Refining a minibinder against a GST N-terminal domain protein

Exposed aromatic rings need a close-fitting nonpolar cover, while the backbone groups and polar side chains beside them need hydrogen-bond partners to replace the water that a binder displaces. The site considered here, on a GST N-terminal domain-containing protein from Pseudomonadota, posed both problems at once. Every structure and binding effect described here was computed, not measured.

The target sequence was: MFEPWSDDKKEFSSDSIKRTPEVQLEVDSATKSLALYYYQTCWFCGIVRATIERLNLNIELRDIHDNTGHLDRLVREGGSGVVPCLYIGNPGGTAEWLYESQDISNYLEERFGAKTLV

The starting design, a 73-residue minibinder, was: DDEDEELIEMLEDFMRENGDDVEEFIDIIEDNDLDDDELIEALEDIFPESFKYASRREKRKFIRIIKKYAKKR

The predicted pose of the binder on its target:
Amino acid sequence: MFEPWSDDKKEFSSDSIKRTPEVQLEVDSATKSLALYYYQTCWFCGIVRATIERLNLNIELRDIHDNTGHLDRLVREGGSGVVPCLYIGNPGGTAEWLYESQDISNYLEERFGAKTLV
Amino acid sequence: DDEDEELIEMLEDFMRENGDDVEEFIDIIEDNDLDDDELIEALEDIFPESFKYASRREKRKFIRIIKKYAKKR
């Protein structure tokens, strides 16, 4: 005779990916080399930030309106003051500057999207 | 595709705060035969905060989404 357990634990209120703590630690280590150049009212930046939230990523936010040093660096090193832009630091000291919200979201999905641990 | 539908949902949220400006932009699109440069200039004039630092490619994408929305209404 078997009694079914009552399962009153529900799915989370968001679509965010779930990972084991060990895998999430690896993801968080990888995202330490990333930063997003943005500002609060930027519509396309919102698209990227929604992707970051859904993929449960911890990425540094660099607001170009709050810190003119961020805008200056984005222009000088990235080549354009356009946002959103994902800064990708590499261990060899090189950096990549990925522009365009769709390209950024596709990059994050490809690198951190993967199977869902639910 | 799925991205366009997500963007339309974001536009509907945008309309709650910017509806008059979106309607103004739609009127400009419908009443005039503007090229891409003229549409982008109008976009930047009407929505300076939202698109000031957006790329040309993304501004054109937003214009496409607005046109798609306008046909549905």

In the starting model, three parts of the binder surrounded the target's Trp43 and Phe44. Helix 1 laid Leu7, Met10 and Phe14 against Trp43, while Phe51 in a loop and Phe62 in helix 3 each met both rings. Nearby, the binder's Tyr53 rested against target residues Tyr39, Ile64 and Leu71 and made a backbone hydrogen bond with Val83. Each trial applied a change to the running best and was judged against it.

Trial 1, M10H, was predicted to be helpful. In binder helix 1, methionine had lain against the target's Trp43 and Ile47. Histidine kept both contacts, reached Gly46 and hydrogen-bonded to the Trp43 backbone, suggesting that a ring with polar atoms suited this mixed surface. The binder's Ser50 also gained a backbone hydrogen bond with Trp43, although Leu7 lost contact with that residue. The change was carried forward.

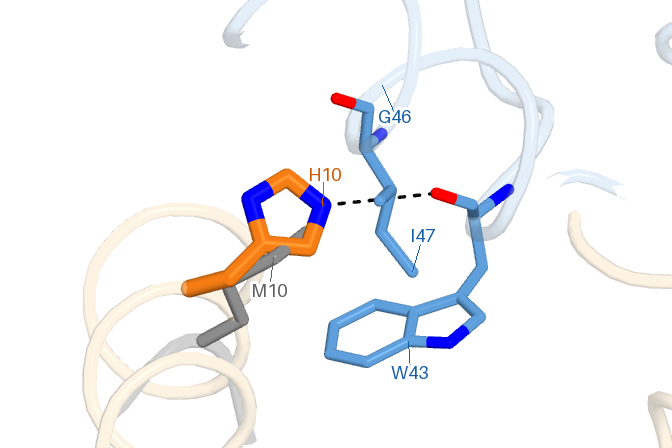
M10H beside target residues Trp43, Gly46 and Ile47, with the old side chain in gray, the new one in orange and the target's residues in blue. Only one of the repeated predictions is pictured each time, with dashes for its possible hydrogen bonds; the description keeps to bonds found in a majority of the models.

Trial 2, F51Y, gave a predicted loss. The binder's loop phenylalanine had nestled against the target's Trp43 and Phe44, but the tyrosine variant could not be placed reliably. The added hydroxyl may have been hard to accommodate among the rings.

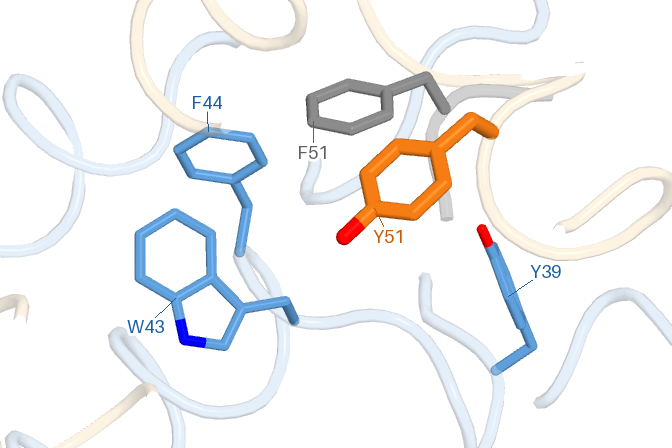
F51Y with the target's Tyr39, Trp43 and Phe44.

In trial 3, E58R, the modelled interface deteriorated sharply. Glu58 in binder helix 3 had touched the target's Phe44 and Glu100 and hydrogen-bonded to both the backbone and side chain of Ser101. Reversing a charge so close to Glu100 might look attractive, but arginine cannot accept hydrogen bonds as a carboxylate does. That explanation remained an inference, since the variant had no dependable pose.

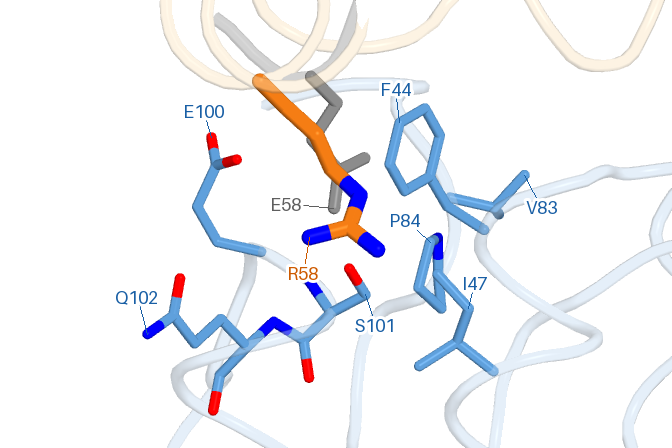
E58R laid onto the earlier design's pose, near the target's Phe44, Glu100, Ser101 and Gln102.

Trial 4, E49I, was predicted to be harmful. The binder's loop residue Glu49 had used its backbone to hydrogen-bond with the target's Tyr39. With isoleucine the binder's position became uncertain, and the contacts did not reveal why.

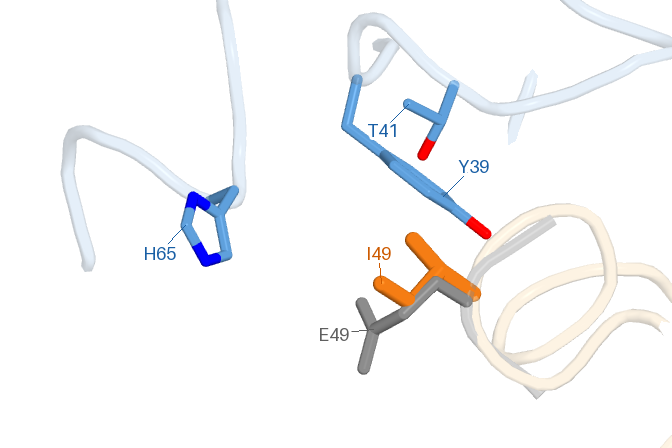
E49I near target residues Tyr39, Thr41 and His65.

Trial 5, A54F, brought a large predicted loss. Ala54 in the binder loop had only grazed the target's Phe44, Val82 and Val83. Phenylalanine yielded no convincing arrangement of the complex, perhaps because the space was too small for a ring.

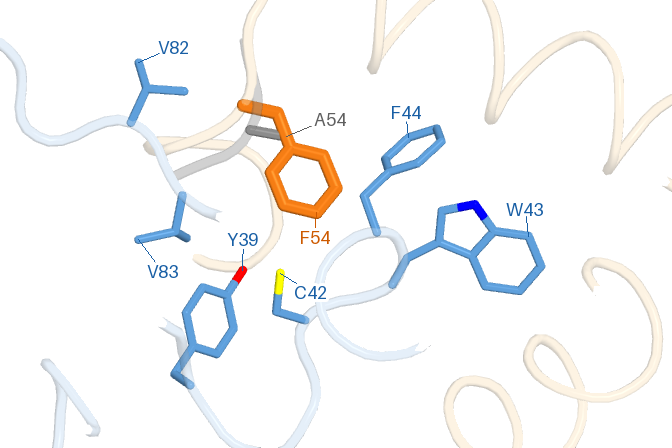
A54F among the target's Trp43, Phe44, Val82 and Val83.

With E49P in trial 6, the modelled interface deteriorated. Proline preserved the binder loop's backbone hydrogen bond to the target's Tyr39 and added one to Thr41, so the contacts did not explain the result. As both isoleucine and proline fell short, glutamate's charge or greater backbone freedom may have mattered.

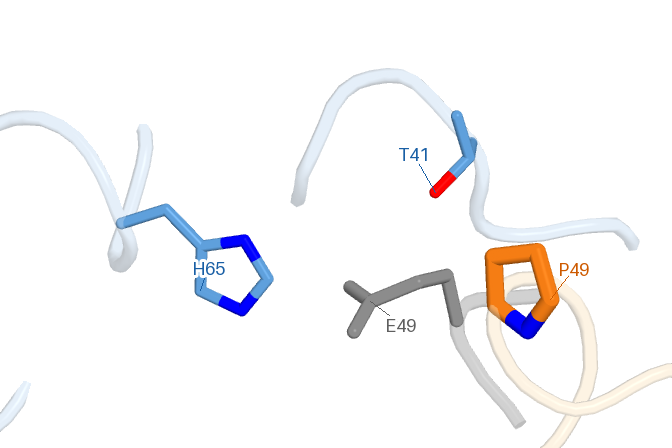
E49P beside the target's Thr41 and His65.

Trial 7, H10R, was predicted to be damaging. Histidine in binder helix 1 had fitted against the target's Trp43, Gly46 and Ile47, whereas arginine merely skimmed Trp43, Gly46 and Ala50 and lost the hydrogen bond to the Trp43 backbone. A long, flexible donor was apparently no substitute for a compact ring.

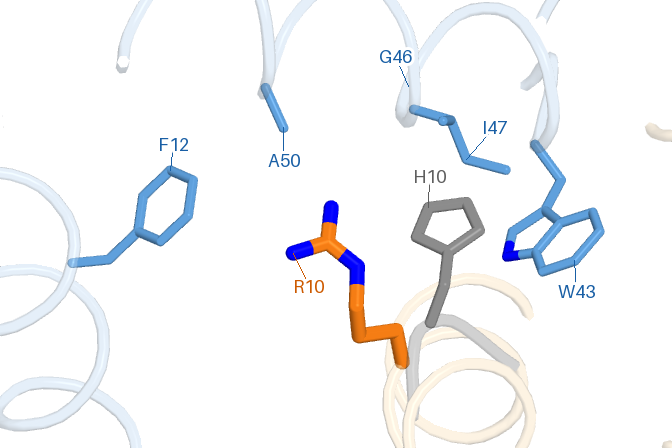
H10R with target residues Trp43, Gly46, Ile47 and Ala50.

Trial 8, F14M, was predicted to be harmless, with no clear advantage. Methionine kept this helix 1 position against the target's Trp43 and extended to Gly46. The binder's Met15 also met Trp43, and its Asn18 touched the target's Thr41 and hydrogen-bonded to that residue's backbone. The extra contacts did not add up to a better design, and the running best kept Phe14.

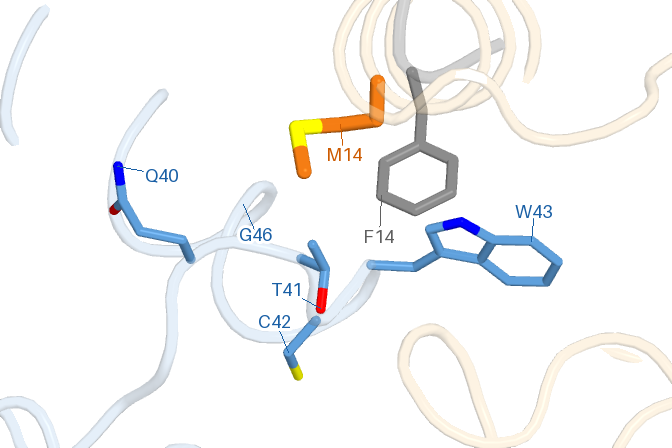
F14M near the target's Thr41, Trp43 and Gly46.

Trial 9, K59W, produced a predicted loss. Lys59 in binder helix 3 had made only glancing contact with the target's Phe44. Tryptophan offered more aromatic surface, but no trustworthy pose emerged, leaving the cause unclear.

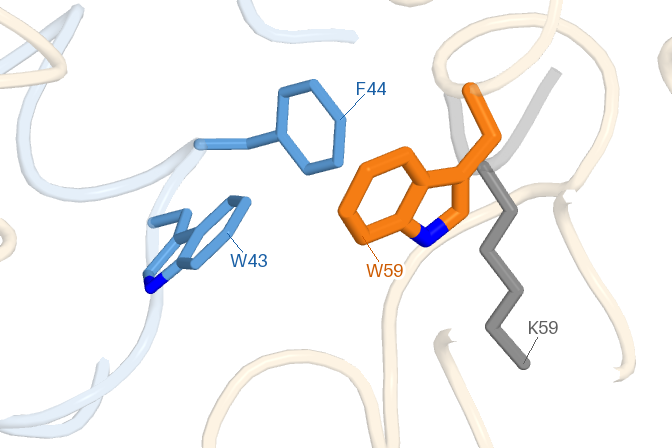
K59W with the target's Trp43 and Phe44.

Trial 10, K52S, produced a large predicted gain. At this binder loop position, lysine and serine alike scarcely reached the target's Tyr39, while elsewhere the binder's Leu7 regained contact with the target's Trp43. These differences hardly explained so large an effect, though a small, uncharged residue may have helped the loop settle. Ser52 joined His10 in the running best.

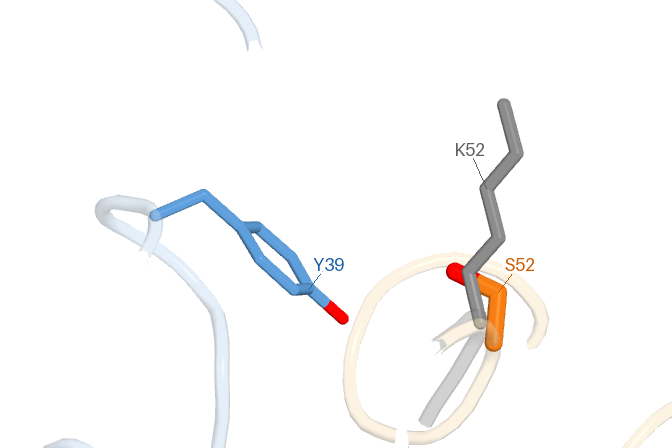
K52S beside the target's Tyr39.

Trial 11, F62Y, was predicted to be very damaging. Phe62 in binder helix 3 had pressed against the target's Trp43 and Phe44, and with tyrosine the complex could not be modelled with confidence. As at position 51, a hydroxyl was plausibly costly to bury in this aromatic cluster.

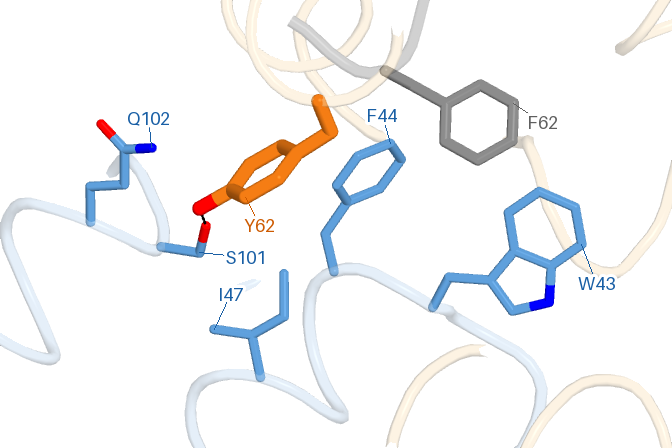
F62Y among target residues Trp43, Phe44, Ile47 and Gln102.

In trial 12, F14I, the modelled interface deteriorated greatly. Isoleucine touched the target's Gly46 and Ile47 as well as Trp43, but the binder shifted. Its Leu11 and Met15 met Trp43, and its Asn18 bonded to the target's Thr41 backbone. In exchange, binder Leu7 left Trp43, His10 lost its hydrogen bond there, and Glu3 lost one to the target's Gln102. Since methionine had been tolerated, the likely problem was isoleucine's branching near the backbone more than the missing ring.

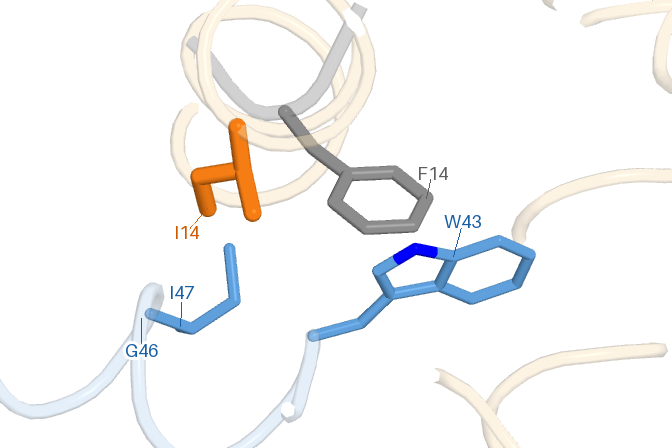
F14I with the old binder laid onto the new pose, beside the target's Trp43, Gly46 and Ile47.

Trial 13, F51I, was predicted to be strongly harmful. Isoleucine in the binder loop still touched the target's Phe44 but no longer covered Trp43. Binder Leu7 also lost Trp43, Lys61 lost Phe44, and Ser50 lost a hydrogen bond to the target's Thr41 backbone. New contacts, including a salt bridge from binder Arg57 to target Asp103, did not compensate. Together with the tyrosine result, this suggested a need for a wholly nonpolar ring.

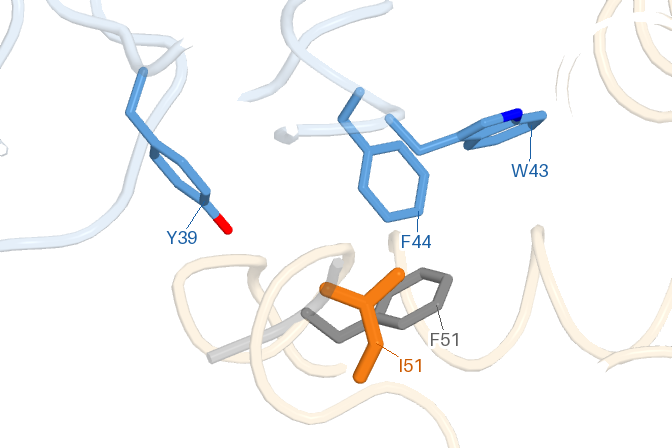
F51I near the target's Tyr39, Trp43 and Phe44.

With A54T in trial 14, the modelled interface improved. Alanine in the binder loop had only brushed the target's Val82 and Val83, whereas threonine sat against Phe44. A modest increase in size apparently filled space that could not hold phenylalanine. Thr54 was carried forward with His10 and Ser52.

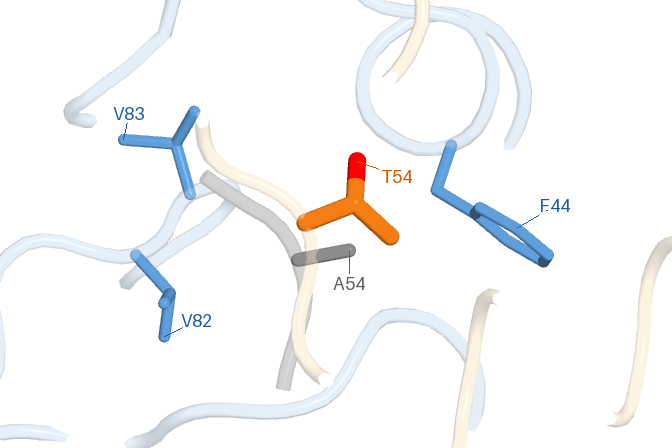
A54T with target residues Phe44, Val82 and Val83.

Trial 15, E6M, was predicted to be tolerated, leaving the design about level. Glu6 in binder helix 1 had lain at the fringe of the target's Ile47 and Thr51. Methionine made fuller contact with Ile47, but nonpolar surface at this edge seemed to count for little, and the change was not kept.

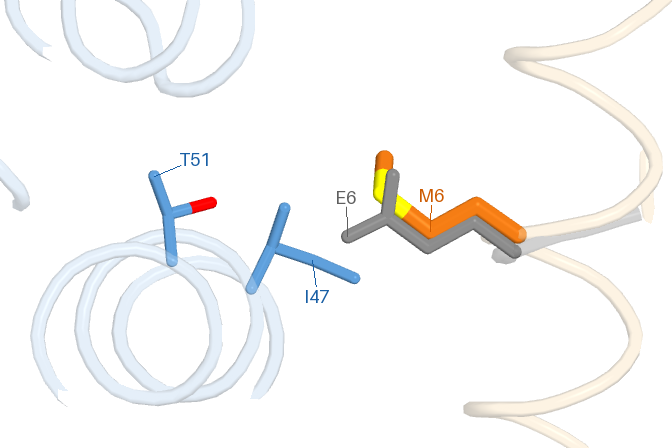
E6M beside the target's Ile47 and Thr51.

Trial 16, E58S, led to a large predicted loss. Serine in binder helix 3 stayed against the target's Phe44 and replaced the close approach of like charges with a hydrogen bond to Glu100, but it gave up the bonds to Ser101. The binder loop also loosened, as Ser50, Tyr53 and Thr54 lost contacts with the target's Thr41, Tyr39 and Phe44, respectively. Both replacements of Glu58 suggested that its hold on Ser101 outweighed any repulsion.

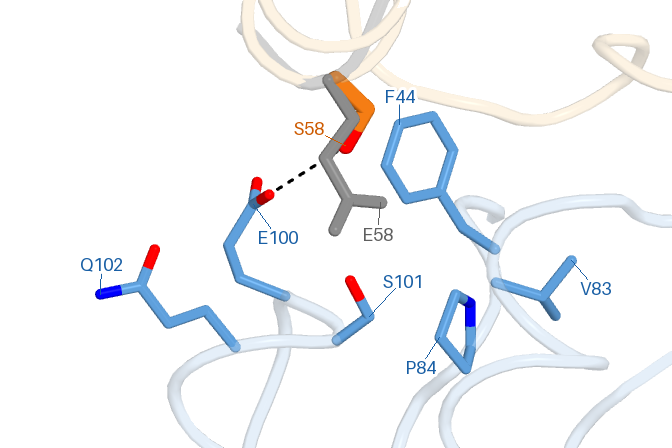
E58S among the target's Phe44, Glu100, Ser101 and Gln102.

The best design overall was M10H/K52S/A54T, a large predicted gain over the start. Its interface was modelled with confidence, and in that model the binder's Ser52 hydrogen-bonded to the target's Tyr39.

Its sequence was: DDEDEELIEHLEDFMRENGDDVEEFIDIIEDNDLDDDELIEALEDIFPESFSYTSRREKRKFIRIIKKYAKKR

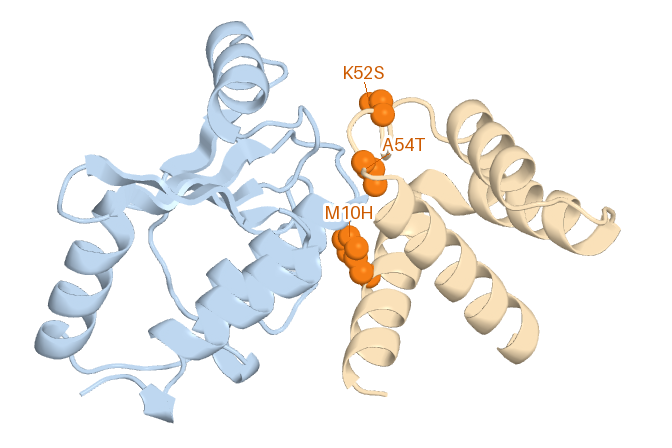
The whole final complex, with the target in pale blue, the binder in pale orange and the side chains that differ from the start as orange spheres.

For this target, the predictions favored a binder that enclosed the target's Trp43 and Phe44 with phenylalanines at positions 51 and 62, supported by Leu7 and by phenylalanine or methionine at 14. Around that core, they favored histidine at 10 to bond with the target's Trp43 backbone, and glutamate at 58 to engage its Ser101 despite the neighbouring negative charge. The binder loop, whose Tyr53 lay against the target's Tyr39, Ile64 and Leu71, did best with glutamate at 49, a small serine at 52 and a modestly sized threonine at 54.

The changes to avoid, by these predictions, were hydroxyls on the rings at 51 and 62, isoleucine at 14 or 51, bulky aromatics at 54 or 59, arginine at 10, and loss of the glutamate at 49 or 58. Additional contacts alone were a poor guide to a predicted gain.